User: The target is the photolyase/cryptochrome alpha/beta domain of cryptochrome DASH from Natronomonas pharaonis.

Target sequence: DTAVVWFRDDLRVTDNPTLADAVAAAETVIPVYTFDPDRYTESEYGPPKTGGHRAVFRRQAVADLRASLRDRGGDLLVRSGRPATVVPELAQRAGADAVYAQTKPATEERRRAADVASALDDAGIALRQRWTHTL

Starting antibody Fv, numbered sequentially along each chain: VH: QVQLVQSGAEVKKPGASVKVSCKASGYTFTEYSINWMRQAPGQGLEWMGWIKPYSGRSKYADKFQGRVTFTLDTSISTAYMELSRLRSDDTAVYYCARPLGLFGPLHYWGQGTLVTVSS VL: DVVMTQSPLSLPVTLGQPASISCRSSQSLLNLFGNNNLHWYLQKPGQSPQLLIYKGSRRASGVPDRFSGSGSGTDFTLKISRVEAEDVGVYYCMQRAYGPRTFGQGTKLEIK

Folding the sequences together gives this model.
């Protein structure tokens, strides 16, 4: 069994129900993160300097996640691109039976998950989601 | 620190069953798989399978499918391996082991349990 | 199952001299991350196996730097730059890239 873990905002190894579920269900776990270029597009009202600091913070959080996974004998695939393109492609290449991801309540994030689920369904791969409440 | 302590040596007759225990300490038992291996006298290591305490799910190597069962008692952080319908070629040292991390190589090994099957 | 083939199976070595052990797999052990899922163990006489090298080349905690691992894909080598008396035992390679984990046959290292 092979499972992909699509990390979204739950960029941590400890107290991560999504990661725990995948590790429990599969022999092989492929952690994946993708920087979605559309996520950092501000509206015509968006603050440019704040956007820059958020991008730097996000890159550092992803690097920290990768280090944490490596300390535990794993690794993290890091990509740039839309989740609906990147995640199904990697899941097919890995021969995955399922993709595990955090459920996110915002409308835009629900749309991203639905797009990913649709593309995975075309490939016969399940998307399994968990609610994770964070501060 | 992380420690896996196994039950003592056993002598069994062909056709019997044996149950080996592996008591874990020094870490959160439910976070990591327990793998079982065996080593016949003068021979190499052979993987038998794993059990995941969080889910209770097990995987067995094809050779042992139908004869081996892994179980747990999470209240005492102990894993068990039961091998049934023993044959003389099941004589071996049986090991439990835990990976280095969630995804890593097997790093923490029990001391081994000799099971001797003889008529 | 992935077949792991070690050579030599018996390795007598003079104290202080280098030693080299080869491990070949029937399939590539390189994963999507670019890591090799090949690990080396030493089983000293009367002891459980102990991890030496993981992912082809990374030394486990507490392992002396005279031990090194190299190789990629299907061909791997464990090297000991200067053999010491405490290095006696059986060395195993092991793969975790595919289904059932499989070990090599073992290489028995002895002091001449």
């Amino acid at each position: 069994d092979t499972a992909v873990v699509w990390f979204r905002d739950d960029l941590r190894v400890t107290d991560n129900p999504t990661l725990a579920d995948a590790v429990a269900a599969a022999e092989t776990v492929i952690p994946v993160y993708t920087f979605d270029p559309d996520r950092y597009t501000e509206s015509e009202y968006g603050p440019p300097k704040t956007g820059g600091h958020r991008a730097v913070f996000r890159r550092q959080a992803v690097a920290d996640l990768r280090a944490s996974l490596r300390d535990r004998g794993g690794d993290l695939l890091v990509r740039s691109g839309r989740p609906a393109t990147v995640v199904p492609e990697l899941a097919q290449r890995a021969g995955a039976d399922a993709v595990y991801a955090q459920t996110k309540p915002a409308t835009e994030e629900r749309r991203r998950a639905a797009d990913v689920a649709s593309a995975l369904d075309d490939a016969g791969i399940a998307l399994r989601q968990r609610w994770t409440h964070t501060l | 620190q992380v420690q896996l302590v196994q039950s003592g040596a056993e002598v069994k007759k062909p056709g019997a069953s044996v149950k080996v225990s592996c008591k874990a300490s020094g870490y959160t038992f439910t976070e990591y798989s327990i793998n079982w291996m065996r080593q016949a006298p003068g021979q190499g290591l052979e993987w038998m399978g794993w059990i995941k305490p969080y889910s209770g799910r097990s995987k067995y190597a094809d050779k042992f499918q139908g004869r081996v069962t892994f179980t747990l008692d999470t209240s005492i952080s102990t894993a068990y391996m039961e091998l049934s319908r023993l044959r003389s070629d099941d004589t071996a040292v049986y090991y439990c082991a835990r990976p280095l991390g969630l995804f890593g190589p097997l790093h923490y090994w029990g001391q081994g349990t000799l099971v001797t099957v003889s008529s | 199952d992935v077949v792991m083939t070690q050579s030599p199976l018996s390795l007598p070595v003079t104290l202080g001299q280098p030693a080299s052990i080869s491990c070949r797999s029937s399939q590539s052990l390189l994963n999507l991350f670019g890591n090799n899922n090949l690990h080396w163990y030493l089983q000293k006489p009367g002891q459980s196996p102990q991890l030496l090298i993981y992912k082809g080349s990374r030394r486990a905690s507490g392992v002396p730097d005279r031990f090194s691992g190299s190789g990629s894909g299907t061909d791997f080598t464990l090297k000991i730059s200067r053999v010491e008396a405490e290095d006696v035992g059986v060395y195993y390679c092991m793969q975790r890239a595919y289904g059932p984990r499989t070990f090599g046959q073992g290489t028995k290292l002895e002091i001449k």

Expert: All structures and binding effects here are predictions, and none is measured.

User: Does heavy-chain P99->R/G104->L cost any binding in the first round?

Expert: No, predicted binding improves greatly, and this becomes the parent sequence. P99 has no stable contact, whereas R99 hydrogen-bonds to the backbone of target E27. L104 rests against target G73, replacing glycine's backbone hydrogen bond to target R72. The longer side chains plausibly reach these target loops better, though this round cannot divide the credit.

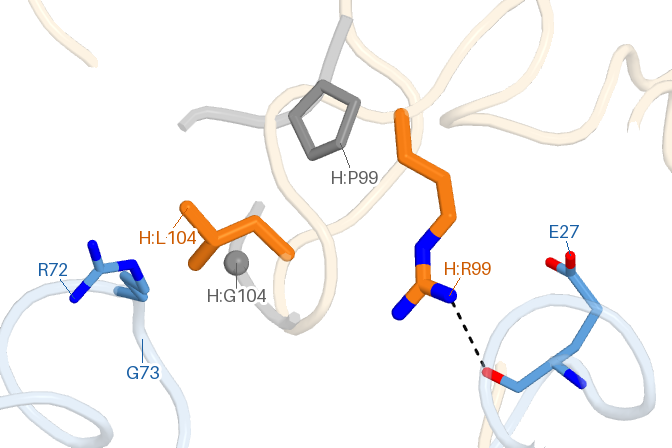
Heavy-chain P99->R/G104->L near target E27, R72 and G73, with old side chains gray, new ones orange and target residues blue. Each close-up shows one of several predicted models, with close polar atoms joined by dashes; the text follows the consensus of the predictions, so the two can differ.

User: How does heavy-chain Y54->K compare with the parent sequence?

Expert: It is predicted to bind slightly better and is carried forward. Both side chains lie against target A24, so the contacts do not explain the gain.

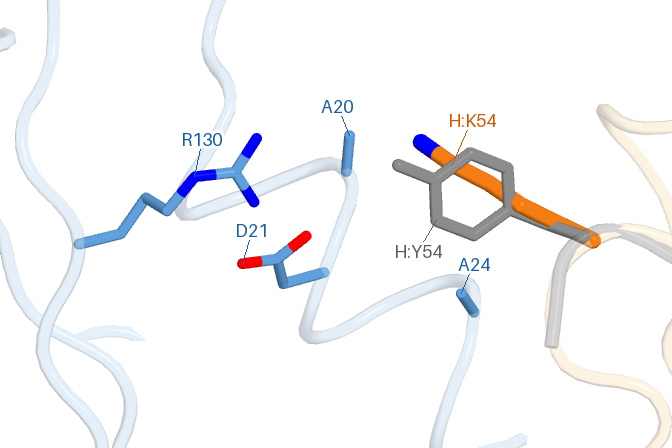
Heavy-chain Y54->K with target A20, D21, A24 and R130.

User: Should heavy-chain R57->K bind worse than the parent sequence?

Expert: No, predicted binding is about the same, and the edit is not kept. Arginine only grazes target A25, while lysine hydrogen-bonds to its backbone. Heavy-chain K54 loses contact with target A24, which may offset that bond.

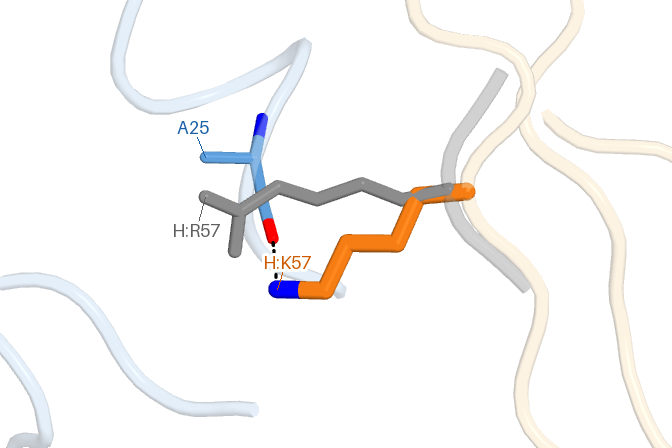
Heavy-chain R57->K beside target A25.

User: Does heavy-chain K52->L with light-chain R96->D cost anything?

Expert: No, modelled binding holds, and the parent sequence stays. K52 hydrogen-bonds to the backbones of target V23 and A26, lies along A24 through E27, and forms a salt bridge with E27. Leucine keeps only the packing against target A25 and A26. Light-chain D96 gives up arginine's salt bridge to target E27. A new bridge from heavy-chain K59 to target D1 may compensate.

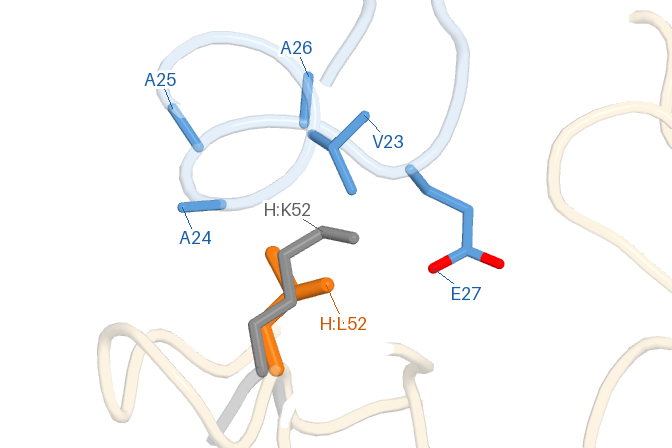
Heavy-chain K52->L with target V23 through E27.

User: How does heavy-chain K52->L compare on its own?

Expert: Its predicted affinity closely matches the parent sequence, which is retained. Leucine again trades lysine's polar bonds for simple packing against target A25 and A26, while heavy-chain N35 gains a hydrogen bond to target E27. A charge at heavy-chain position 52 thus seems dispensable.

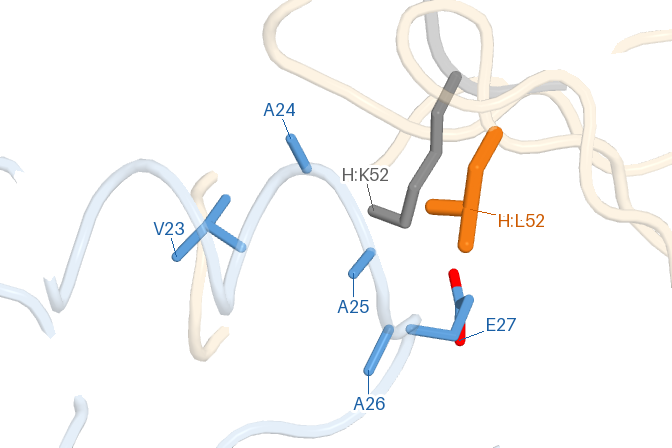
Heavy-chain K52->L beside target A25, A26 and their neighbors.

User: Should heavy-chain K52->L/L104->G bind worse?

Expert: Yes, it is predicted to bind far worse and is dropped. L52 touches target A26 and E27, while G104 merely brushes target R72 through G74, where leucine sits against G73. Heavy-chain F103 also loses target R72 and G73. Since K52->L alone is tolerated, L104->G is the likely cause, perhaps because glycine removes packing and loosens the binder's loop.

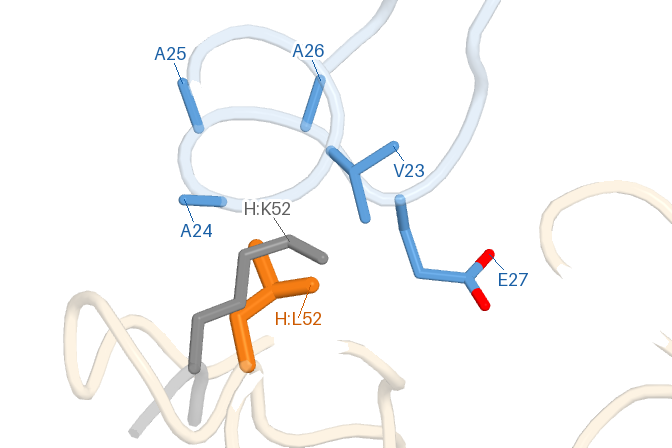
The heavy-chain K52->L edit with target V23 through E27.

User: Does heavy-chain S33->H/L102->M cost any binding?

Expert: No cost is predicted, but no gain either, so the parent sequence stands. H33 exchanges serine's hydrogen bond to target E27 for packing along A25 through E27. M102 keeps leucine's contact with target V23 and extends to V13 and L19. Heavy-chain K52 loses its hydrogen bonds to the target backbone, possibly cancelling the extra packing.

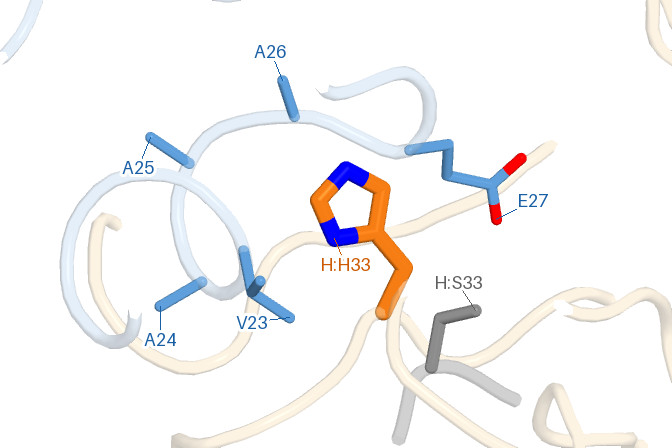
Heavy-chain S33->H with target V23 through E27.

User: How does light-chain F33->V compare with the parent sequence?

Expert: It falls far short in predicted affinity and is discarded. Phenylalanine spans target I30, D75, L76 and L77, but valine reaches only D75 and L77. This largely hydrophobic patch seems to need a broad side chain, and short, branched valine cannot cover it.

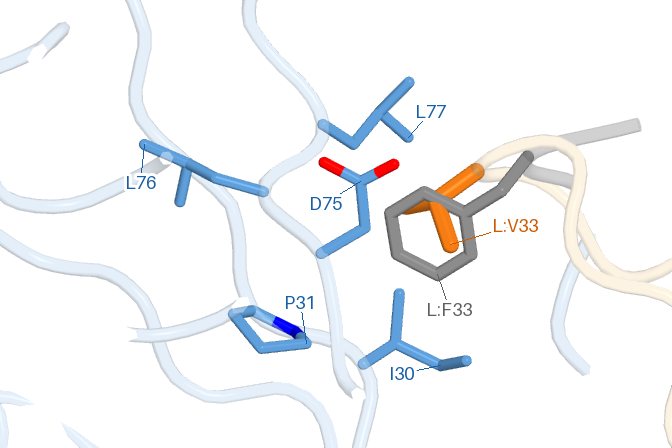
Light-chain F33->V with target I30, P31 and D75 through L77.

User: Should heavy-chain R99->N bind worse?

Expert: Yes, weaker binding is expected, so R99 stays. Arginine holds target E27 through a salt bridge and a backbone hydrogen bond, whereas asparagine makes no lasting contact. Reach and positive charge probably both help at this acidic loop.

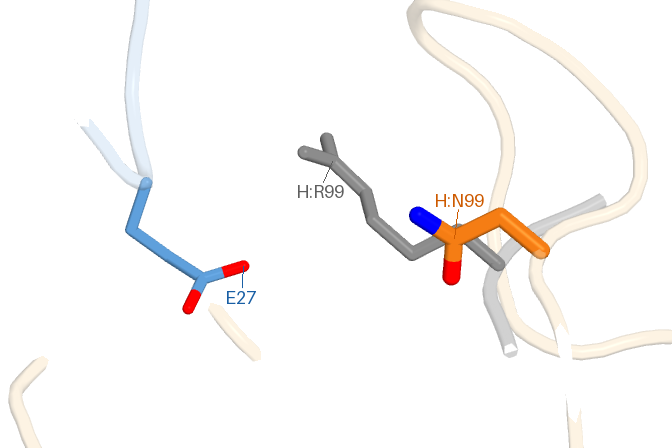
Heavy-chain R99->N beside target E27.

User: Does heavy-chain K52->N cost anything?

Expert: Yes, predicted binding drops, and K52 is kept. Asparagine touches only target A24, hydrogen-bonding to its backbone, and gives up lysine's reach to A25 through E27. Because uncharged leucine is tolerated, lost packing against target A25 and A26 is a likelier explanation than lost charge.

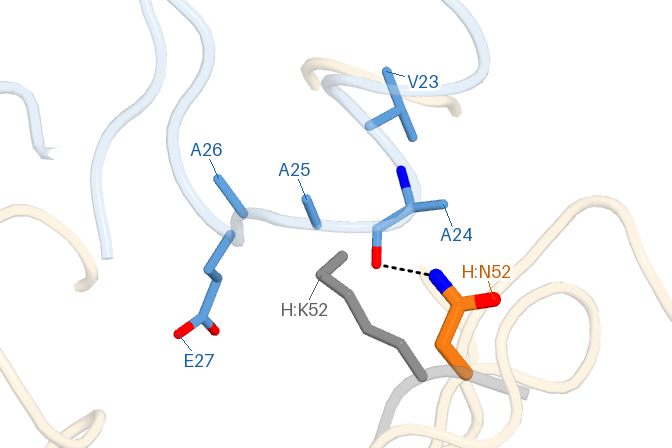
Heavy-chain K52->N with target V23 through E27.

User: How does heavy-chain K52->V with light-chain L32->Y compare?

Expert: It falls short of the parent sequence in modelled affinity and is set aside. The binder shifts on the target, with V52 touching target A20 instead of V23 through E27. Y32 keeps target A94 but swaps leucine's contacts with L77 and R93 for I30. Either edit could drive the shift and the loss.

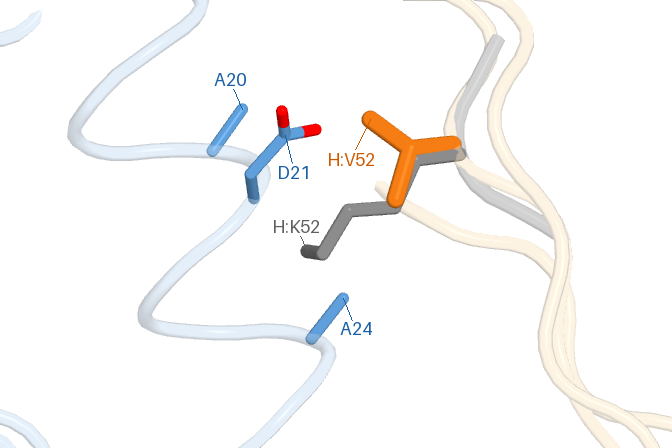
Heavy-chain K52->V near target A20, D21 and A24, with the old binder laid onto the new pose.

User: Should heavy-chain K52->I with light-chain F33->Y bind worse?

Expert: Probably, according to the prediction, so neither edit is kept. I52 touches target A24 and A26 but lacks lysine's polar bonds and its contact with A25. Y33 preserves phenylalanine's packing and adds a hydrogen bond to the backbone of target P31. The contacts cast more suspicion on isoleucine, but this round isolates neither edit.

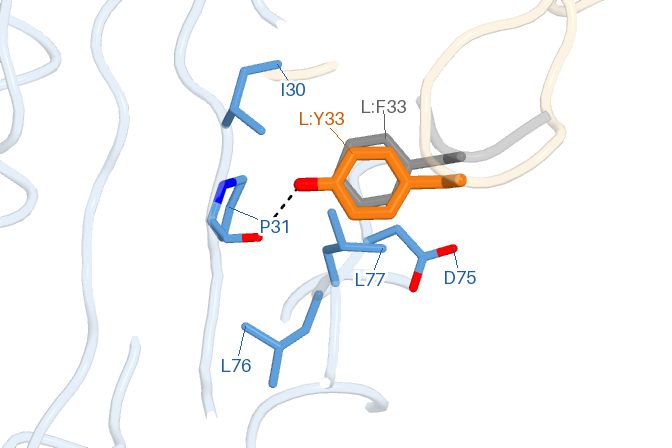
Light-chain F33->Y with target I30, P31 and D75 through L77.

User: Does heavy-chain W50->N with light-chain K55->S cost any binding?

Expert: Yes, computed binding weakens, and the parent sequence remains. N50 touches target E27, as tryptophan does, and adds a hydrogen bond to it. S55 loses lysine's hydrogen bond to the backbone of target G73, and heavy-chain K52 loses its backbone bonds to target V23 and A26. The missing ring, the shorter reach of serine, or both could be responsible.

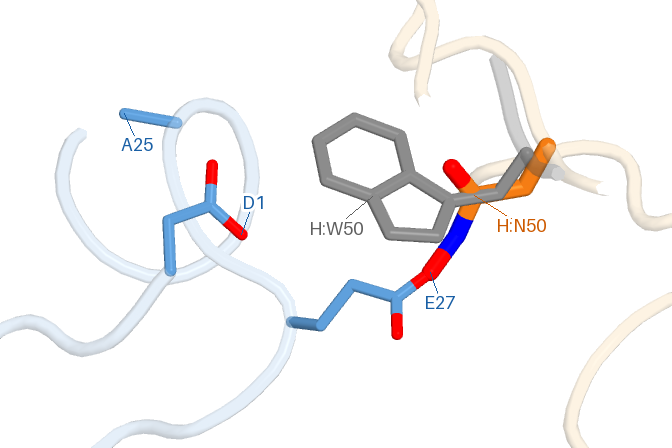
Heavy-chain W50->N with target D1, A25 and E27.

User: How does heavy-chain R57->K with light-chain R96->D compare?

Expert: It outperforms the parent sequence in predicted affinity and replaces it. Where R57 only skims target A25, K57 packs against it, hydrogen-bonds to its backbone and forms a salt bridge with target D1. D96 loses arginine's bridge to target E27 and just grazes T28. R57->K alone is neutral, as is R96->D alongside heavy-chain K52->L, so the gain seems to need the combination. Perhaps easing the crowding of positive charge around target E27 lets K57 settle near target D1.

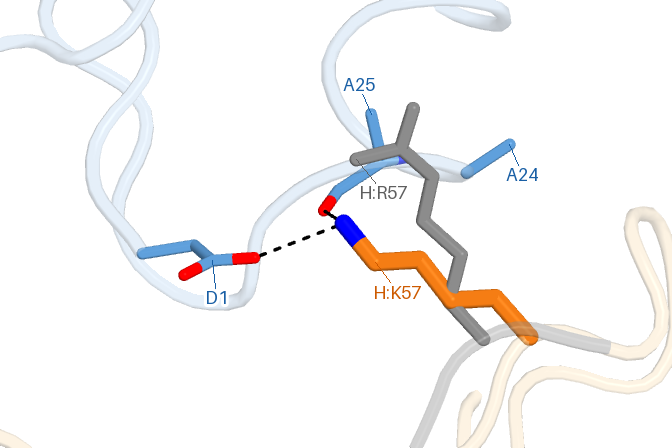
Heavy-chain R57->K with target D1, A24 and A25.

User: Which design is best overall?

Expert: The design carrying heavy-chain Y54->K/R57->K/P99->R/G104->L and light-chain R96->D. It is predicted to bind far better than the start, and its interface is modelled with confidence.

Final sequence: VH: QVQLVQSGAEVKKPGASVKVSCKASGYTFTEYSINWMRQAPGQGLEWMGWIKPKSGKSKYADKFQGRVTFTLDTSISTAYMELSRLRSDDTAVYYCARRLGLFLPLHYWGQGTLVTVSS VL: DVVMTQSPLSLPVTLGQPASISCRSSQSLLNLFGNNNLHWYLQKPGQSPQLLIYKGSRRASGVPDRFSGSGSGTDFTLKISRVEAEDVGVYYCMQDAYGPRTFGQGTKLEIK

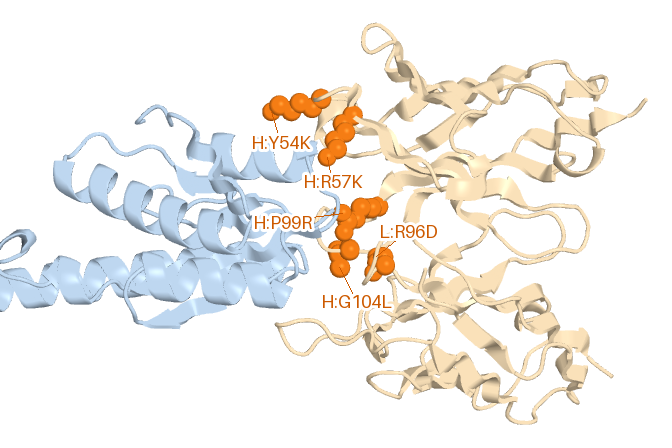
The final complex, with the target pale blue, the binder pale orange and side chains that differ from the start as orange spheres.

User: What does this target want from a binder?

Expert: The predictions favor long, positive side chains facing its acidic loop residues: heavy-chain R99 at target E27, and heavy-chain K57 at target D1 when paired with light-chain D96. More positive charge is not always better, since target E27 already meets heavy-chain K52 and R99 and light-chain R101. Heavy-chain position 52 seems to need packing against target A25 and A26, which lysine or leucine supplies.

They also favor bulky hydrophobic groups around the target's G73 to L77 stretch: an aromatic ring at light-chain position 33 and leucine at heavy-chain position 104. Heavy-chain F103 packs broadly there too, though no edit probes it. Heavy-chain W50 and light-chain L32 and K55 look worth keeping, on the evidence of paired edits only.

The predictions argue against asparagine at heavy-chain position 52 or 99, and most strongly against shrinking light-chain F33 or heavy-chain L104.